The starting design was a 74-residue minibinder that laid a face of its β-sheet against the strands and loops of a DUF3168 domain-containing protein from Hyphomicrobiales.

Target sequence: MADPSLALQGVIYNRLKADCPSVAGRVYDRPPQAVAFPYIGLGESQTVDDSADCIDGVEIFLTLHAWSRVGGQVEVKTVASEIRSSLHEAELDLGPAWHFHLIEHRSTNVMNDPDGVTAHAVVTLRALIDAR

Starting binder sequence: RRIRVDMDRPIREVRLKSEYEQKKGNTVYDLEVYTEDGERIRLIVGQKPSGEVSVKVYDPYDRATDENVIVTID

Folding the sequences together gives this model.
Amino acid sequence: MADPSLALQGVIYNRLKADCPSVAGRVYDRPPQAVAFPYIGLGESQTVDDSADCIDGVEIFLTLHAWSRVGGQVEVKTVASEIRSSLHEAELDLGPAWHFHLIEHRSTNVMNDPDGVTAHAVVTLRALIDAR
Amino acid sequence: RRIRVDMDRPIREVRLKSEYEQKKGNTVYDLEVYTEDGERIRLIVGQKPSGEVSVKVYDPYDRATDENVIVTID
């Protein structure tokens, strides 16, 4: 079975650009060297087989990162909340090759980076997708 | 065609959310089962051209579960 993770990433990328005004369109797979804050980084994904005998399916765990540099955690928590509101239980269209079942928010962890000025949120999502 | 769902709990309603064919010929049914005690159980049901059926069962929190569910399609 092919892996829908690229299709999922593309849809998520476009959706976050539209739904997360705090980052002003700054959603990156690889952030530019002189990145402006705040921004969302597309993180790691893990595709896990979720097939039955008659059904080709996968479970995808996806990590998104929010970064902020204003001191404290208010801004990064705002971005993480926008990410959750955009994606939790969203109905996504991955195109004709895929049947989208669900996407759900799993966790958000907020922390300060060692530099003392950068705040970081790690947002984990789970999706279920079948092949057509 | 008729889809029948049997489980160890009384069922209030079965709702067909979608039905589609896979390239290899299987038909897939995405079902929601509402129990009399108010829970929603999601089923993803595959059927081979031979008629053979398999079922994935998800609990009210959309986690895979081993709850005994029998699906008949005729």

All structures and binding outcomes here were predicted by computation, and none was measured.

Binder N26 and S54 hydrogen-bonded to the backbone of target C54, in an acidic loop where binder K24 and K56 paired with D56 and D50, respectively. Binder I44 rested against target I55 and H101, while binder Y20 and Q22 met the target's last residues, D130 to R132. Each round changed the parent, meaning the best binder so far.

In round 1, E52→I + S54→Y was predicted to weaken binding. E52 had sat near the like-charged target D53, and S54 had bonded to the target loop. The variant could not be placed reliably, so its contacts are unknown, though tyrosine may have been too bulky for the serine's site.

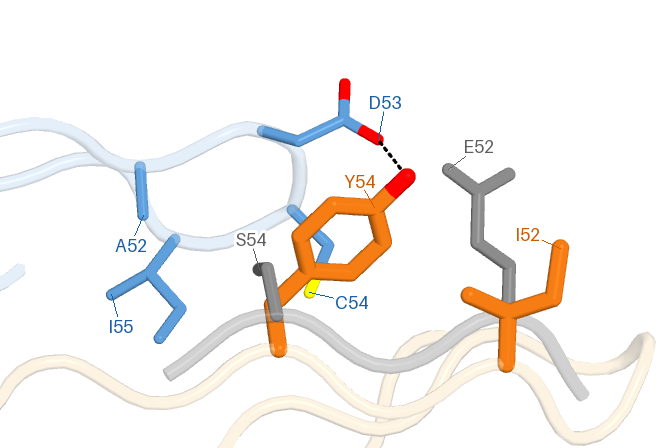
S54→Y and E52→I beside target A52 to I55, with old side chains gray, new ones orange and target residues blue. These views use one predicted model apiece and draw its polar contacts as dashes; the text goes by what most predictions agree on, which may be fewer bonds.

Round 2 tried E52→D + D62→E, and the predicted effect was negative. D62 had leaned on target L102 and made a backbone hydrogen bond with target R126. Both replacements preserved charge, which suggests that side-chain length mattered, but there was no dependable pose to show how.

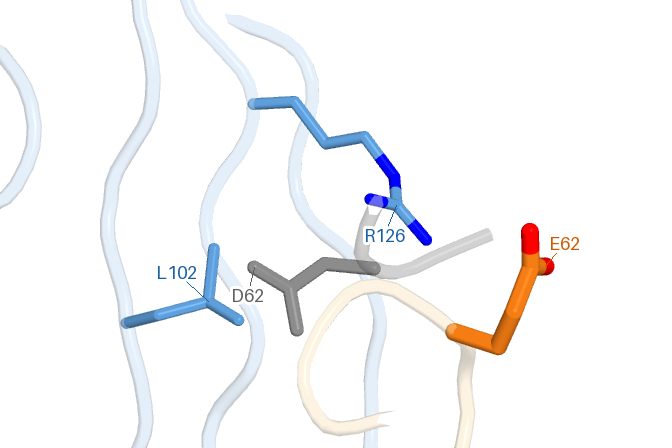
D62→E beside target L102 and R126.

K48→R, in round 3, left predicted binding about the same. Arginine kept the lysine's contact with target C54 and added a hydrogen bond to the backbone of target D53. Elsewhere, binder R42 gained a bond to the backbone of target H101, while binder N26 lost its packing against target C54. The starting design remained the parent.

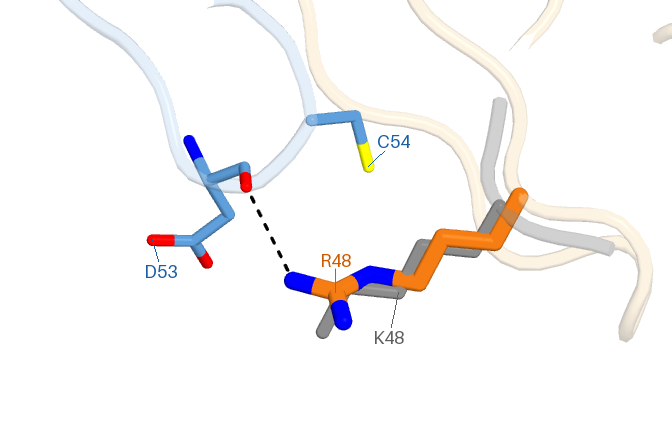
K48→R beside target D53 and C54.

With I44→V + K48→G in round 4, the modelled interaction got much stronger. Valine still met target I55 and H101, whereas glycine only grazed target C54. Binder Q22 gained contact with target I55 and a bond to the backbone of target D56, binder Y20 settled against target D130, and binder E52 no longer crowded target D53, although binder K56 lost its salt bridge to target D130. Smaller side chains may have let the loop sit closer, but neither replacement was tested alone. This variant became the parent.

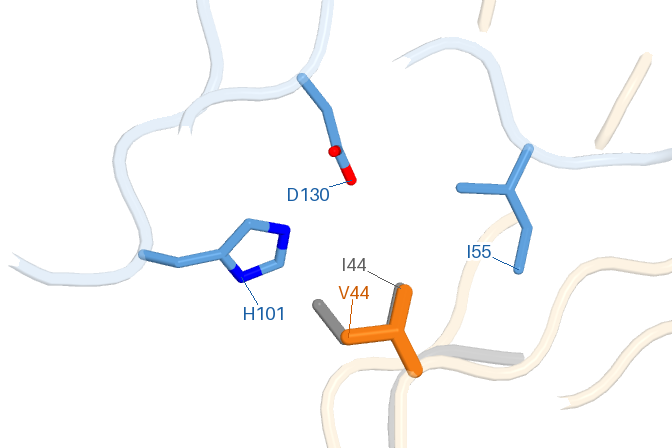
I44→V among target I55, H101 and D130.

Round 5, Y61→D, was predicted to weaken binding sharply. The tyrosine, in a binder loop, had only brushed target E104, and the variant found no convincing placement. Repulsion between the acids is possible, but so light a contact hardly explains the loss.

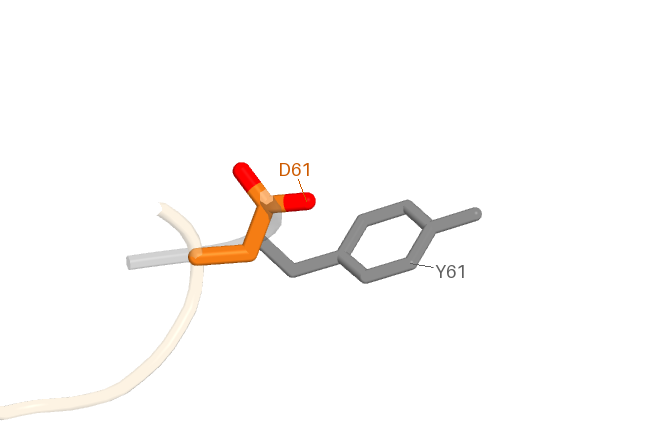
Y61→D overlaid on the parent's pose, with no target residue near enough to draw.

For Q22→D + Y61→K in round 6, the predicted effect was strongly negative. Glutamine had bonded to the backbones of target D56 and A131, bridging the loop and the end of the chain. The shorter aspartate merely skimmed target C54 and R132, and binder Y20 lost its hold on target D130. K61 found no lasting partner. Loss of the bridge is a plausible cause, though it was not isolated.

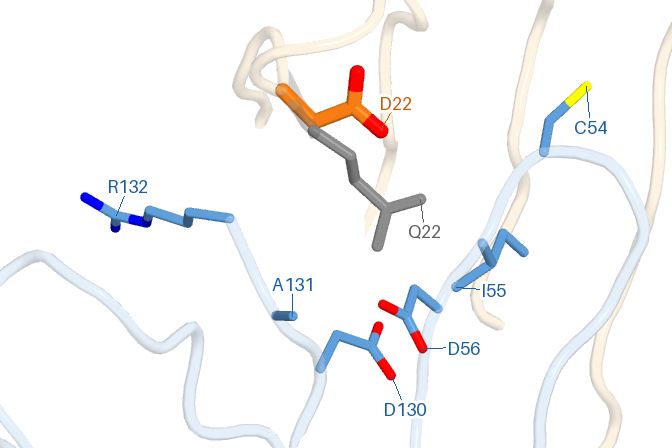
Q22→D between target C54 to D56 and D130 to R132.

Round 7 made Q22→L alone, and the modelled interaction became far weaker, with no trustworthy pose. Leucine is close to glutamine in size, but its side chain cannot hydrogen-bond, which suggests that the amide's bonds to the target backbone were what counted.

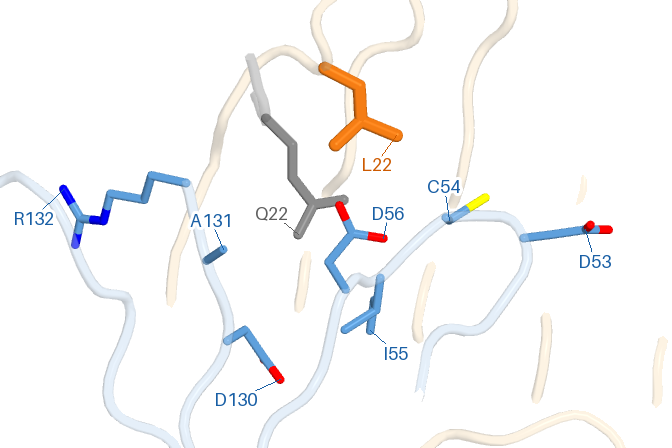
Q22→L between target D53 to D56 and D130 to R132.

G48→K + S54→A, in round 8, was predicted to weaken binding greatly. The restored lysine touched target C54 and formed a salt bridge with target D53. Alanine also touched target D53, but lacked the hydroxyl that had bonded to the loop backbone. Binder Y20 and Q22 gave up their round 4 gains, so the new charge pair apparently could not make up for a poorer fit.

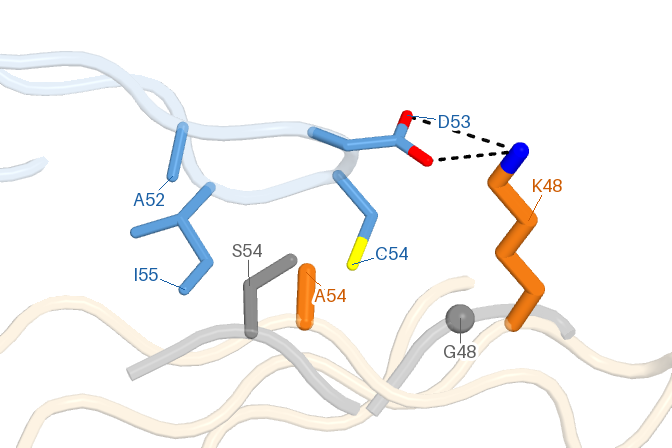
S54→A and G48→K along target A52 to I55.

Round 9 introduced G48→W + E52→L, with a large negative predicted effect. Both old residues had lain at the fringe of target C54. Tryptophan now pressed against target D53 and C54, while leucine held no consistent contact. The contacts do not explain the drop, although added bulk beside the loop may have contributed.

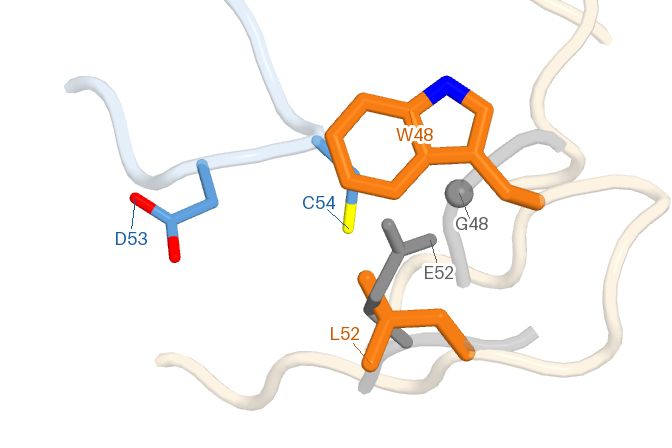
G48→W and E52→L beside target D53 and C54.

In round 10, R42→M + K56→I made the modelled interaction much weaker. R42 had lain against target L102. K56 had reached across target A52 and I55 to hold target D50 by both charge and a backbone hydrogen bond. No reliable pose emerged, but removing positive charges opposite an acidic surface was probably costly.

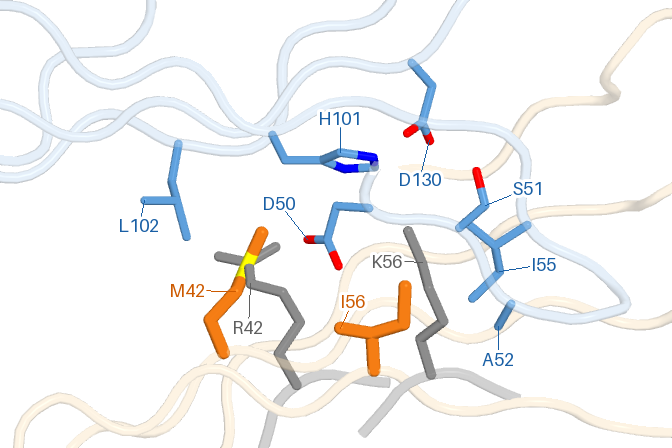
K56→I and R42→M with target residues including D50, A52, I55 and L102.

The predicted effect of E21→L + R63→A in round 11 was heavily negative. E21 had made only glancing contact with target R132, as had R63 with target R126. The variant's placement was uncertain, and these marginal contacts leave the result unexplained.

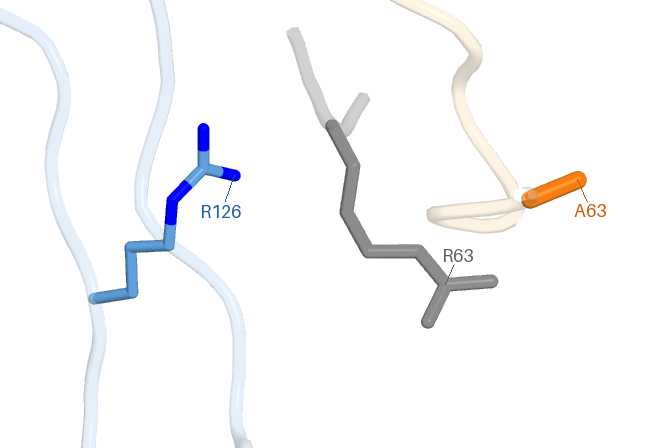
R63→A overlaid on the parent's pose, near target R126.

V44→E, in round 12, was predicted to weaken binding severely. Glutamate kept the valine's contacts with target I55 and H101 and even hydrogen-bonded to the histidine. However, it brought negative charge close to target D130, and binder D30 lost its packing against target H101. Repulsion and the cost of partly burying an acid probably outweighed the new bond.

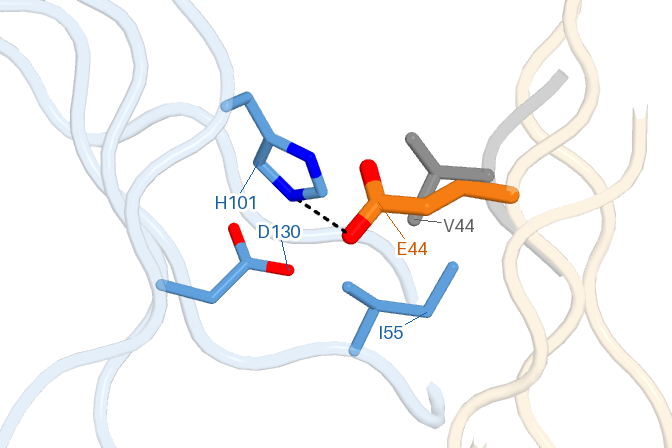
V44→E among target I55, H101 and D130.

Round 13 combined K23→W + R63→Y, and the modelled interaction got far weaker. K23 had lain along target R132, sharing a main-chain hydrogen bond with it, while R63 had scarcely reached target R126. Aromatic rings may have disturbed these binder loops, but without a credible pose that remains a guess.

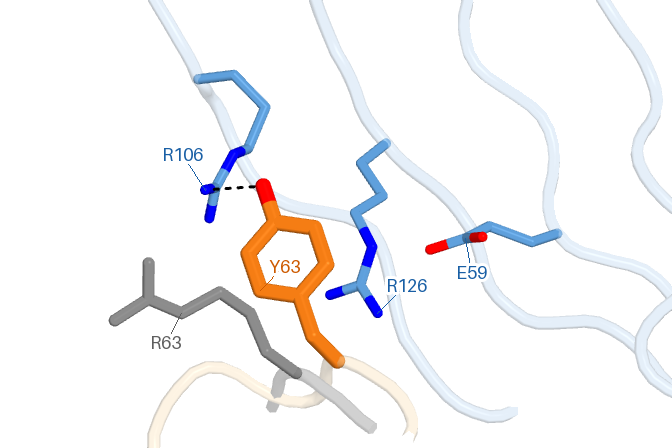
R63→Y near target E59, R106 and R126.

In round 14, V44→I + V53→R was predicted to strengthen binding. Isoleucine met target I55 and H101, as valine had. At binder position 53, previously without a stable contact, arginine just reached target C54. The clearer gains lay elsewhere: binder Y20 bonded to target H101, and binder S54 bonded to the backbone of target D53 and touched target I55, although binder S18 lost a bond to target H99. Either replacement could have adjusted the fit, and both passed into the new parent.

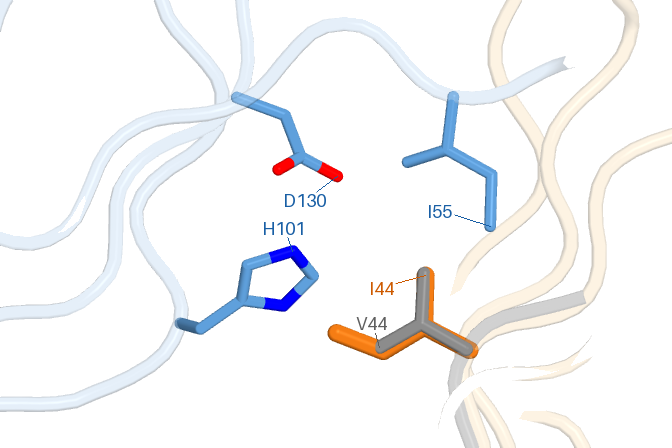
V44→I among target I55, H101 and D130.

V28→I + R63→V followed in round 15, and the predicted effect was strongly negative. I28 turned a faint contact with target I55 into real packing, and V63 removed a positive charge near target R106 without finding a partner. Yet binder Y20, Q22 and D62 lost packing against target R132, I55 and L102, respectively. Those losses seem to have outweighed the gains, including new salt bridges to target E89 and E91.

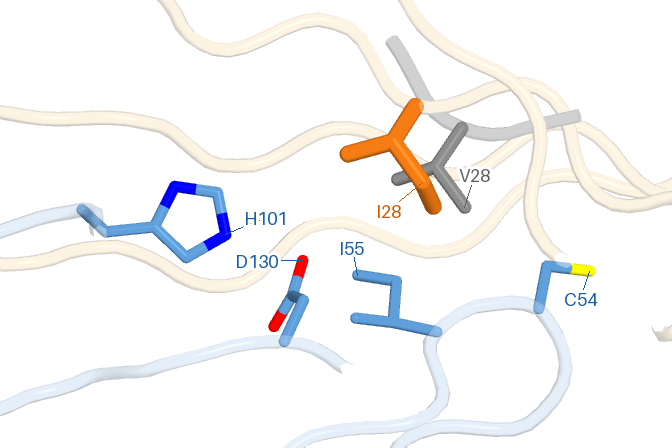
V28→I among target C54, I55, H101 and D130.

With R42→K in round 16, the modelled interaction got stronger. Arginine had only skirted target H101 and L102, whereas lysine lay against both and hydrogen-bonded to the histidine. Since the charge was unchanged, the slimmer side chain probably fitted this strand better. The variant became the parent.

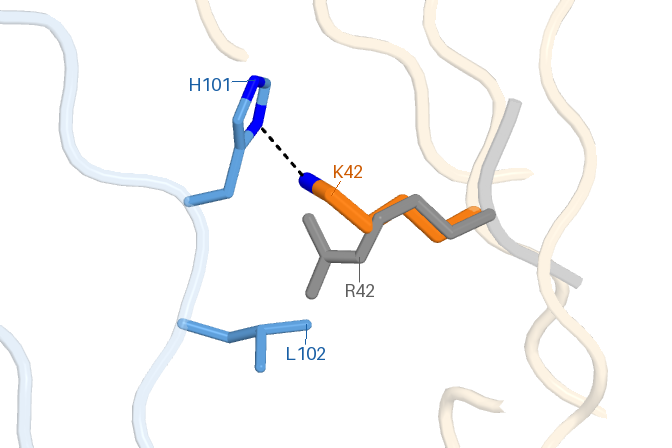
R42→K beside target H101 and L102.

Round 17, Y20→L, was predicted to weaken binding by a wide margin. Leucine still touched target H99 and R132, but could not reproduce the tyrosine's hydrogen bonds to target H101 and D130. Binder Q22 also let go of target D56, and binder D30 lost its bond to target H99. Despite some new contacts nearby, nonpolar bulk alone appeared insufficient here.

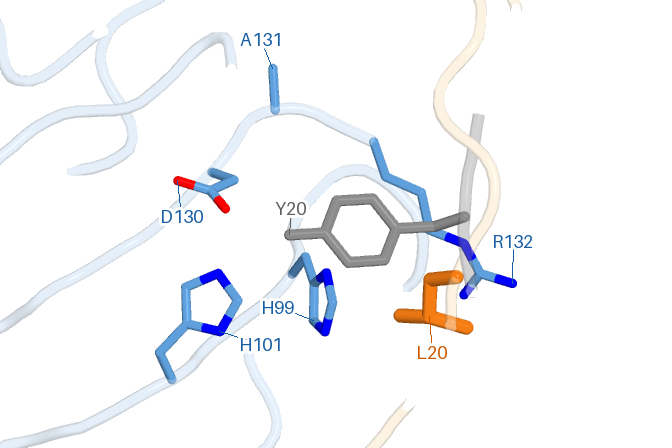
Y20→L among target H99, H101 and D130 to R132.

Q22→Y + Y58→H, in round 18, made the modelled interaction much weaker. Y22 bonded to target D56 but gave up the glutamine's backbone bridge. H58 rested on target L102 and L128, without the old tyrosine's bond to target D50. Binder Y20 also lost its bonds to target H101 and D130, and new salt bridges from binder K23 and K56 apparently did not compensate.

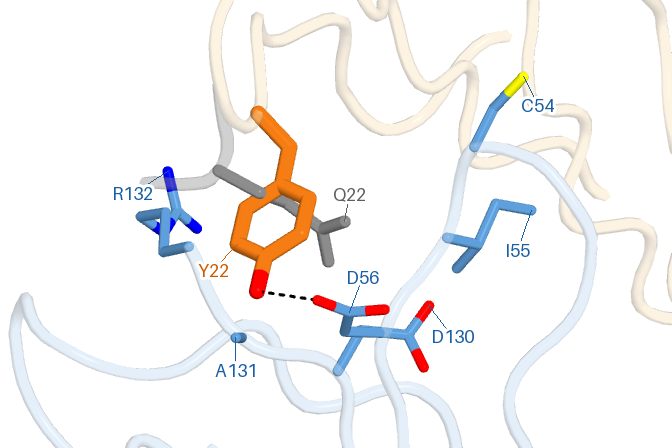
Q22→Y between target C54 to D56 and D130 to R132.

The best design was the one from round 16, carrying R42→K + K48→G + V53→R, with position 44 back at isoleucine. Its interface was modelled with confidence, and its predicted binding was far stronger than that of the starting design.

Final binder sequence: RRIRVDMDRPIREVRLKSEYEQKKGNTVYDLEVYTEDGERIKLIVGQGPSGERSVKVYDPYDRATDENVIVTID

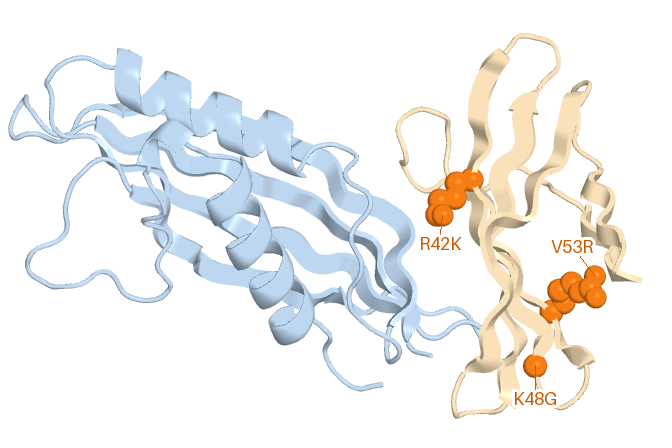
The final complex, with the target pale blue, the binder pale orange and side chains that differ from the start as orange spheres.

Against this target, the predictions favor precisely placed hydrogen bonds around a small nonpolar contact. On the binder, that means tyrosine at 20 to reach target H101 and D130, glutamine at 22 to bridge the backbones of target D56 and A131, and isoleucine or valine at 44 against target I55 and H101. Lysine is preferred to arginine at 42, beside target H101 and L102. Along the target's acidic loop, the predictions favor glycine at binder position 48, serine at 54 and lysine at 56, although the evidence for these, as for arginine at 53, came from paired replacements. Binder K24, N26 and D30 supplied further polar contacts but were never varied, and binder Y58 and D62 were changed only alongside other residues.

The predictions argue against an acid at binder position 44, leucine in place of the hydrogen-bonding side chains at 20 and 22, and probably bulky rings against the target loop. They also call for caution at binder loop positions 61 and 63, where contacts were light yet every variant carrying a replacement fared much worse.